# Tuning a nanobody against a BolA family protein

The target is a BolA family transcriptional regulator from Vitrella brassicaformis: MGPVYDAIERKLTEELSPTSLEIVDESAGHADHLGMQEEPHKFAGGETHFRIDVTSEMFEGLSRVKRHQLVYKILDEEIKNAIHAISINAQAPE

The starting binder is a nanobody: QVQLQESGGGLVQPGGSLRLSCAASGTSFDLYFMGWYRQAPGKERELVASILSSSKTRYAESVEGRFTISRDNVKNTLYLQMNSLKPEDTAMYYCRDFLDLSWGQGTQVTVSS

Co-folded model of the target and the binder:
Amino acid sequence: MGPVYDAIERKLTEELSPTSLEIVDESAGHADHLGMQEEPHKFAGGETHFRIDVTSEMFEGLSRVKRHQLVYKILDEEIKNAIHAISINAQAPE
Amino acid sequence: QVQLQESGGGLVQPGGSLRLSCAASGTSFDLYFMGWYRQAPGKERELVASILSSSKTRYAESVEGRFTISRDNVKNTLYLQMNSLKPEDTAMYYCRDFLDLSWGQGTQVTVSS
Repeated sequence: MGPVYDAIERKLTEELSPTSLEIVDESAGHADHLGMQEEPHKFAGGETHFRIDVTSEMFEGLSRVKRHQLVYKILDEEIKNAIHAISINAQAPE
Repeated sequence: QVQLQESGGGLVQPGGSLRLSCAASGTSFDLYFMGWYRQAPGKERELVASILSSSKTRYAESVEGRFTISRDNVKNTLYLQMNSLKPEDTAMYYCRDFLDLSWGQGTQVTVSS
């Protein structure tokens, strides 16, 4: 796993104590286009597209908008510096 | 932005009690999603107590039954009532707004005979 993946996993685990966490790096399908388009820098290691499914009691009583805001805040550095597209499914436990 | 100011720490004997306060201010403040953390020397910060947006309260196993988190929405203040204090509770205590993820400066609690 690359350094952006590892940072996402660490930060979400630390801040949300999730009961379920799945992180999928979807960058492979997009990396060819980015390399042709913008001469991307190697700074982020090519990890630019992620899908995240996270379940946490921290989301109980939060609206969908606030759940997304929380995840974005936790990952602020990665989103600003590496992630180009992120898809978040944030659920409270049953 | 949310601003947080902790108070109420001090030196107390084992078995004693303290009540920590966290005064919150700012343009968008919500006492329903906050928590208390502590950090002992040489250790990582750990969550001690939280109140979730659902109003459900959570406690670390080491403090359950001894500590109580509460809030006063008129005074915009979060509290941590700490009873039956032990030397192991010695730490810098911080409050945190979970949506803003900002920290206060902390208040020191020292439990010593």

The site spans the target's helical residues Glu15, Glu57, Met58, Lys66, Gln69, Leu70, Lys73 and Ile74, plus loop residues Glu60, Gly61 and Leu62. It offers both charged side chains and hydrophobic surface to the nanobody's three binding loops, CDR1, CDR2 and CDR3.

Every structure and binding outcome here is computed rather than measured. Each step changes the current lead, the best design so far, and is judged against it. Residues are numbered sequentially along each chain, not by an antibody scheme.

## The Gly61 loop and the charges around the site

Which way does binding move with Ser53 to Ala and Asp100 to Glu? Ser53, in CDR2, lies against the target's Gly61 and Leu62 and hydrogen-bonds to the Gly61 backbone, while Asp100, in CDR3, forms a salt bridge with the target's Lys73.

Predicted binding improves, and this becomes the current lead. Ala53 keeps the packing without the hydrogen bond, and Glu100 keeps the bridge. A methyl group may suit the loop, or the longer acid may reach Lys73 more comfortably.

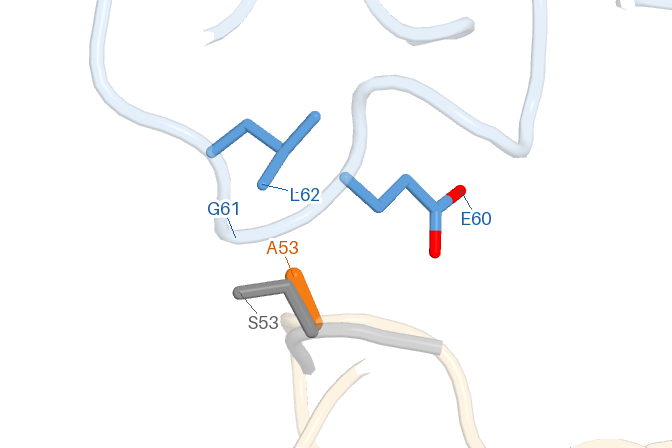
Ser53 to Ala beside the target's Glu60, Gly61 and Leu62, with the old side chain gray, the new one orange and target residues blue. Throughout, dashed lines are the polar contacts of just the one model drawn; the text follows the consensus of the predictions, so the two can differ.

Would Ala53 to Ile be worth keeping? The alanine rests against the target's Gly61 and Leu62.

No, predicted binding falls sharply, and the nanobody has no reliable placement. There is probably too little room for a larger side chain this close to the target's backbone.

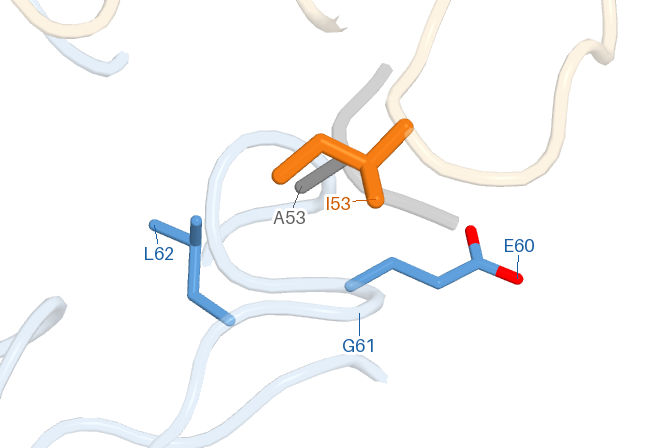
Ala53 to Ile near the target's Glu60, Gly61 and Leu62.

Is Arg96 to His with Phe98 to Arg an upgrade? In CDR3, Arg96 pairs with the target's Glu15, and Phe98 leans on its Met58.

No, it is a large predicted downgrade, with no convincing complex. Histidine is shorter and mostly neutral, while the new arginine would bring charge to a greasy spot. Either could be responsible.

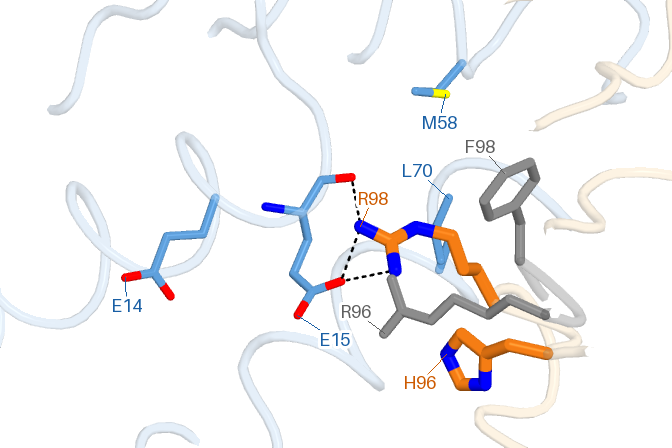
Arg96 to His and Phe98 to Arg, with the target's Glu14, Glu15, Met58 and Leu70.

Would binding suffer with Ala53 to Lys and Ser54 to Leu? Ala53 touches the target's Gly61 and Leu62, and Ser54 nestles against its Glu60, sharing a backbone-to-backbone hydrogen bond.

Yes, heavily, according to the prediction, which leaves the binding position uncertain. Two bigger side chains may hold CDR2 too far from the target's loop.

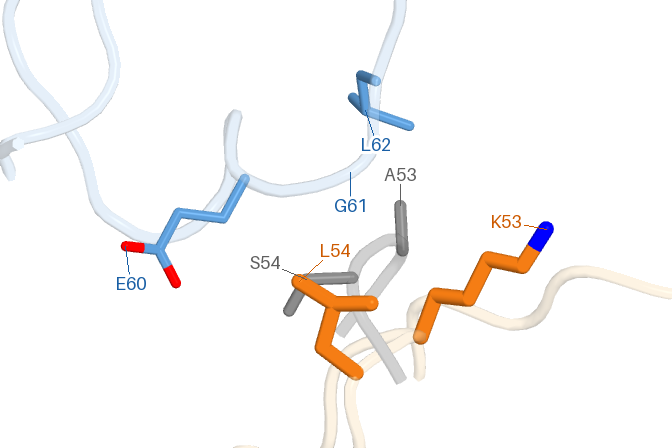
Ala53 to Lys and Ser54 to Leu by the target's Glu60, Gly61 and Leu62.

What direction does binding take with Arg96 to Phe and Leu99 to Ala? Arg96 bridges to the target's Glu15, and Leu99, also in CDR3, contacts its Leu62.

The prediction goes steeply down, and no dependable arrangement emerges. Phenylalanine cannot form the salt bridge and alanine offers less surface, though their effects cannot be separated.

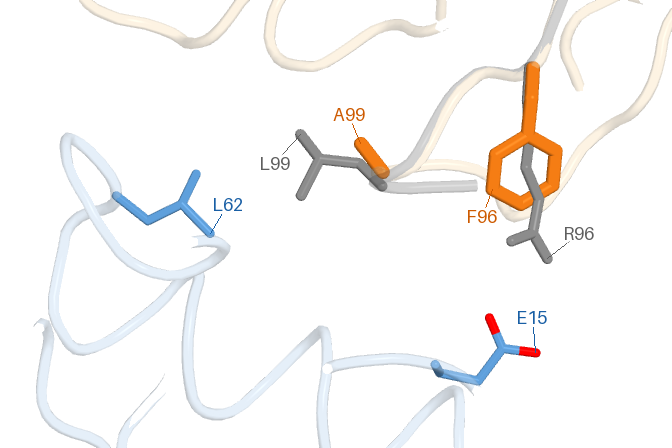
Arg96 to Phe and Leu99 to Ala, overlaid on the earlier design's pose, with the target's Glu15 and Leu62.

Are Ser54 to Leu and Glu100 to Arg worth adopting? Ser54 holds the backbone of the target's Glu60, and Glu100 pairs with its Lys73.

No, modelled binding declines severely, without a trustworthy fit. Arginine would face Lys73 with a like charge, and leucine may crowd the loop.

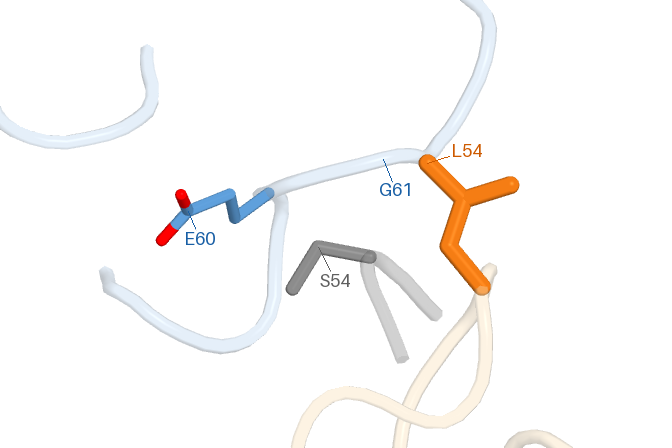
Ser54 to Leu next to the target's Glu60 and Gly61.

Does Arg58 to His with Glu100 to Ala beat the current lead? Arg58, in CDR2, forms a salt bridge with the target's Glu57, as Glu100 does with its Lys73.

No, it is predicted to be far worse, and its placement is unresolved. Giving up two charge pairs at once is a plausible cause.

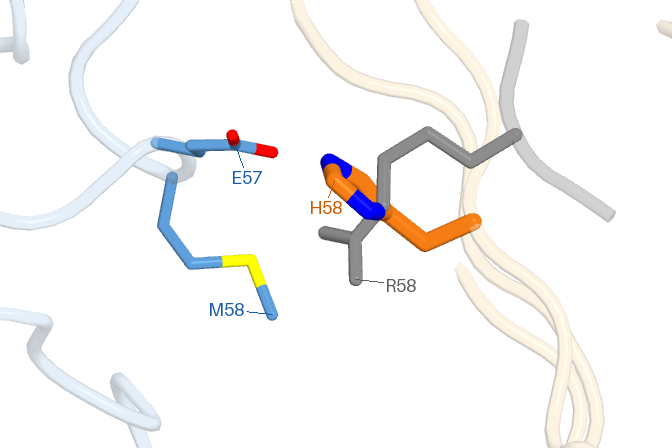
Arg58 to His near the target's Glu57 and Met58.

Would Ala53 to Phe and Lys56 to Tyr hurt binding? Ala53 meets the target's Gly61 and Leu62, while Lys56, in CDR2, pairs with its Glu60.

Yes, the predicted loss is large, with no clear way to dock. The phenyl ring likely overfills position 53, and tyrosine cannot replace the lysine's charge.

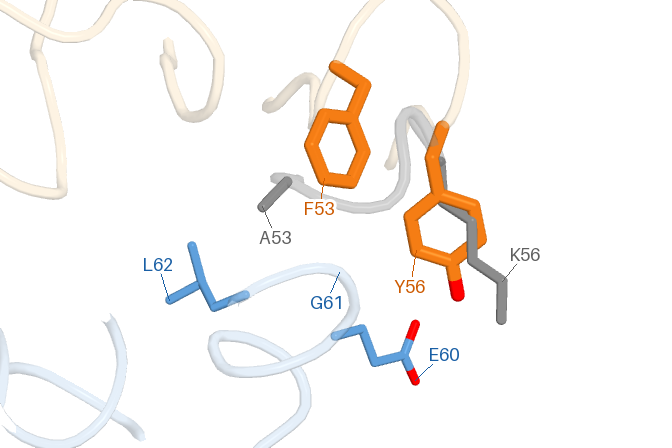
Ala53 to Phe and Lys56 to Tyr, superimposed on the earlier design's pose, with the target's Glu60, Gly61 and Leu62.

Does binding rise or fall with Ala53 to Ser and Ser54 to Gly? Together these positions cover the target's Glu60, Gly61 and Leu62.

It falls a long way in the prediction, and no firm pose appears. The starting design docks with Ser53, so suspicion leans toward glycine, whose flexibility could loosen the backbone hydrogen bond to Glu60.

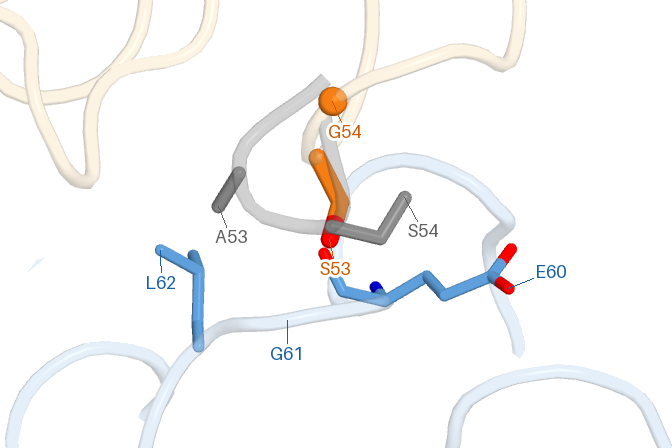
Ala53 to Ser and Ser54 to Gly alongside the target's Glu60, Gly61 and Leu62.

## Around Glu57, Met58 and the Leu70 helix

Would Arg58 to Lys and Leu99 to Gln be worth keeping? Arg58 bridges to the target's Glu57, and Leu99 sits against its Leu62.

Yes, predicted binding improves, and both enter the current lead. Lys58 preserves the bridge, Gln99 only grazes the target's Lys66, and the nanobody's Phe33 regains a contact with the target's Leu70. The interface may be settling differently, but neither change can claim the credit alone.

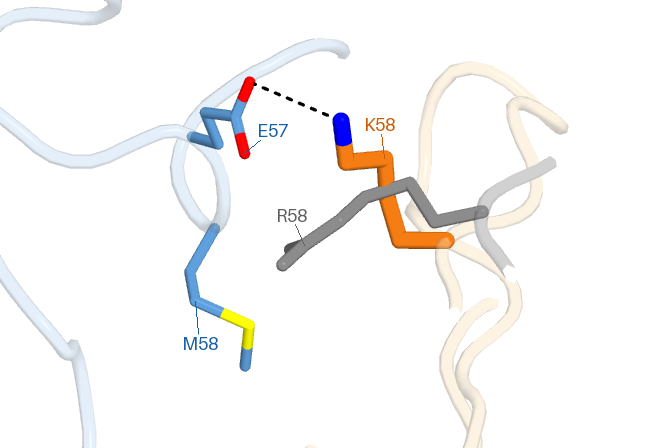
Arg58 to Lys with the target's Glu57 and Met58.

Is Leu52 to Met with Leu101 to Ile an upgrade? Leu52, in CDR2, touches the target's Glu57 and Met58, and Leu101, in CDR3, lies across its Leu70, Lys73 and Ile74.

No, the modelled downgrade is large, and the complex is uncertain. Both replacements are hydrophobic, which suggests that shape matters at one or both positions.

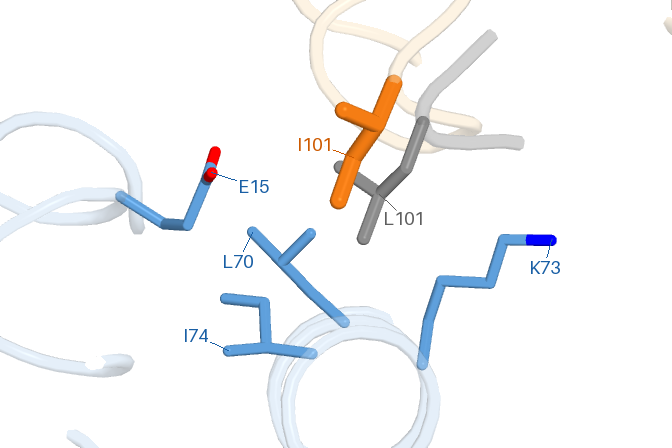
Leu101 to Ile amid the target's Glu15, Leu70, Lys73 and Ile74.

Would binding suffer from Ser54 to Gly and Arg96 to Leu? Their partners on the target are Glu60 and Glu15, respectively.

Yes, it is expected to suffer badly, with no credible docking. A floppier CDR2, a missing salt bridge or both could explain it.

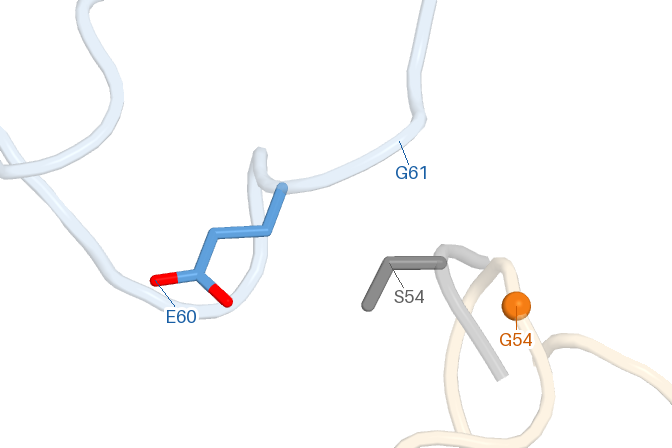
Ser54 to Gly, placed on the earlier design's pose, with the target's Glu60 and Gly61.

Which way does binding go with Ala53 to Ser and Lys58 to Arg, both starting residues? Ala53 contacts the target's Gly61 and Leu62, and Lys58 pairs with its Glu57.

Predicted binding deteriorates, so the current lead stays. Ser53 recovers its hydrogen bond to Gly61, and Arg58 both bridges to Glu57 and presses against it. The contacts look richer, so they do not explain the decline.

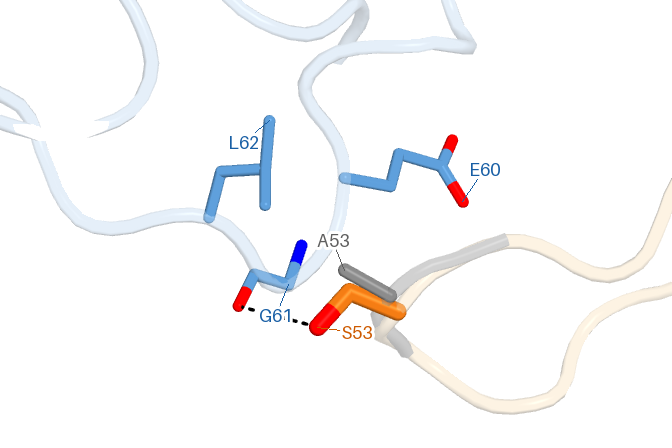
Ala53 to Ser facing the target's Glu60, Gly61 and Leu62.

Is Phe98 to Leu worth adopting? The aromatic ring rests on the target's Met58.

Yes, predicted binding improves greatly, making this the current lead. Leu98 only brushes the target's Met58 and Leu70, and the nanobody's Leu52 loses touch with the target's Glu57. However, Gln99 now lies against the target's Lys66 and hydrogen-bonds to its backbone. The smaller side chain may let CDR3 seat more closely on the helix.

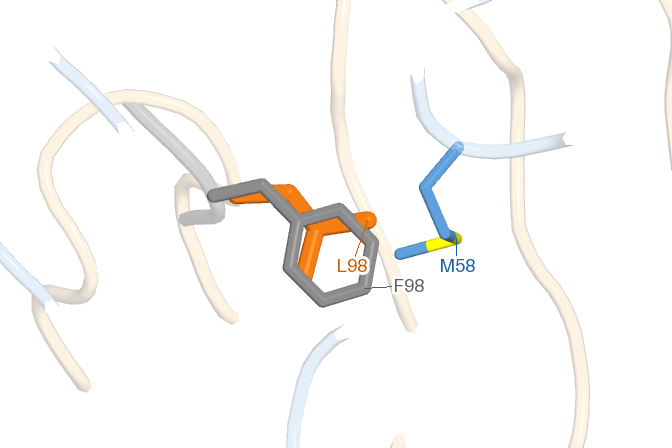
Phe98 to Leu beside the target's Met58.

Does Leu52 to Ile improve on the current lead? The leucine sits against the target's Met58.

No, it is far worse in the prediction, with no settled pose. Isoleucine is the same size but branches nearer the backbone, so this spot seems to need leucine's particular shape.

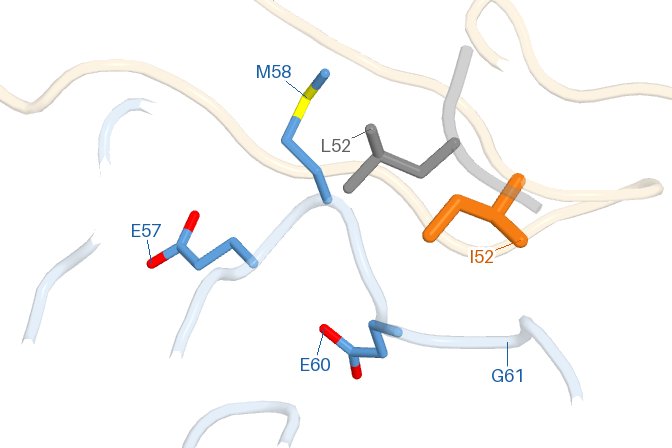
Leu52 to Ile with the target's Glu57, Met58, Glu60 and Gly61.

## The patch around Leu62

Would Ala53 to Gln harm binding? Alanine's methyl group meets the target's Gly61 and Leu62.

Yes, predicted binding drops sharply. Gln53 touches the same two residues, so contacts alone give no reason, but the result fits a position that accepts only small side chains.

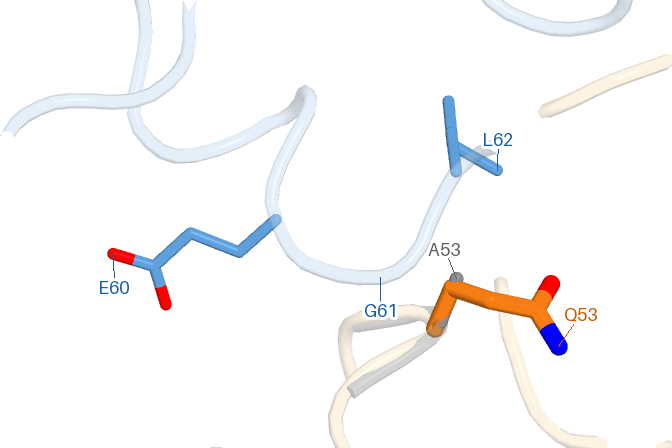
Ala53 to Gln near the target's Glu60, Gly61 and Leu62.

Where does binding head with Phe33 to Met and Ser54 to Asp? Phe33, in CDR1, spans the target's Met58, Leu62 and Leu70, and Ser54 hydrogen-bonds to its Glu60 backbone.

Far downward, the prediction says. Met33 misses Leu70, Asp54 loses the hydrogen bond and puts a negative charge near Glu60, and Gln99 no longer lies snugly against the target's Lys66. Repulsion and thinner packing may both contribute.

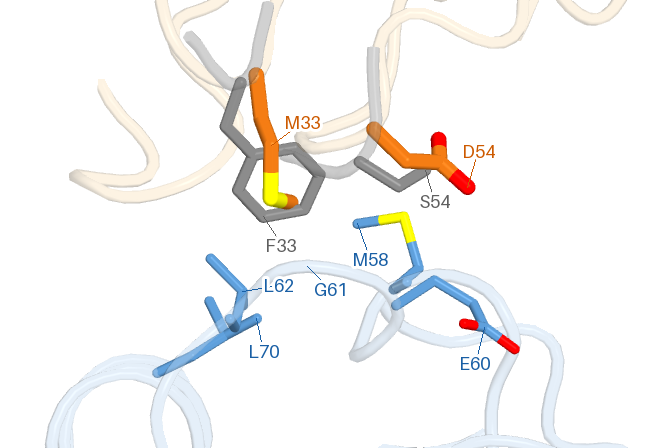
Phe33 to Met and Ser54 to Asp, with the target's Met58, Glu60, Gly61, Leu62 and Leu70.

Would Tyr32 to Leu and Phe33 to His be worth keeping? In CDR1, Tyr32 skims the target's Leu62 and Lys66, while Phe33 covers its Met58, Leu62 and Leu70.

No, predicted binding declines. Leu32 makes no lasting contact. His33 keeps Met58 and Leu62 and hydrogen-bonds to the target's Met58 and Glu60 backbones, but gives up Leu70. Elsewhere in the nanobody, Leu52 trades Met58 for Glu57, Ala53 leaves Gly61 and Leu62, Lys56 bridges to Glu60, and Leu98 leans on Met58. The gains apparently do not repay the lost packing.

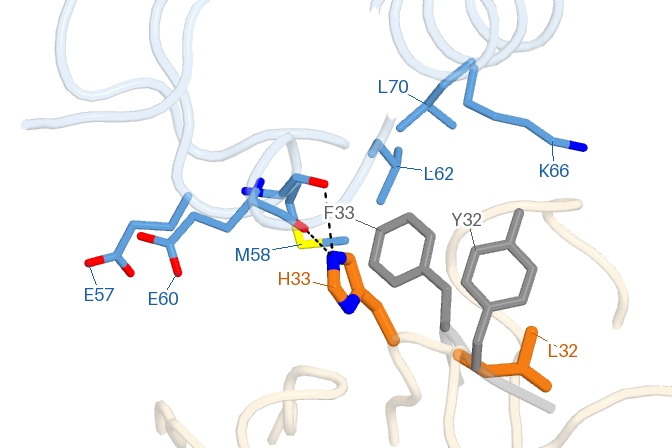
Tyr32 to Leu and Phe33 to His, with the target's Glu57, Met58, Glu60, Leu62, Lys66 and Leu70.

## What this target wants

The best design carries Ala53, Lys58, Leu98, Gln99 and Glu100. It is predicted to bind far better than the start, with a confidently modelled interface: QVQLQESGGGLVQPGGSLRLSCAASGTSFDLYFMGWYRQAPGKERELVASILASSKTKYAESVEGRFTISRDNVKNTLYLQMNSLKPEDTAMYYCRDLQELSWGQGTQVTVSS

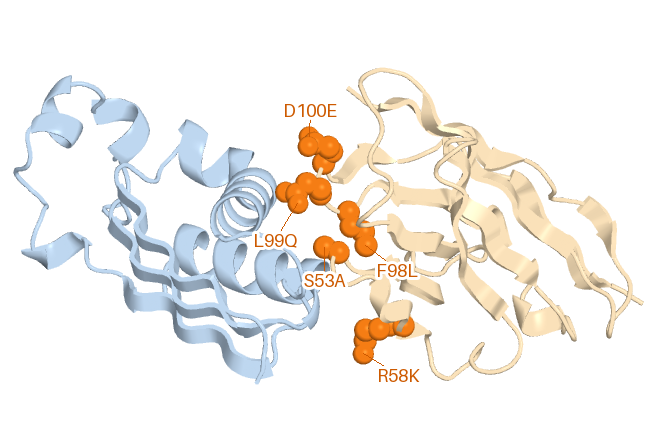
The final complex, with the target pale blue, the nanobody pale orange and side chains that differ from the start as orange spheres.

The predictions favor a well-shaped hydrophobic center: Phe33 over the target's Met58, Leu62 and Leu70, Leu52 against its Met58, and Leu101 along its Leu70, Lys73 and Ile74. Leucine does much better than phenylalanine at binder position 98, apparently leaving room for Gln99 to reach the target's Lys66 backbone.

At the target's loop, they favor small side chains, with Ala53 against Gly61 and Leu62 and Ser54 bonded to the Glu60 backbone. Around the rim, they favor complementary charges: Lys56 and Lys58 for the target's Glu57, Arg96 for its Glu15, and Glu100 for its Lys73.

They argue against bulk at binder position 53 and isoleucine at 52, both tested singly. From paired changes only, they also discourage dropping the salt bridges, replacing Phe33, or putting glycine, leucine or aspartate at 54.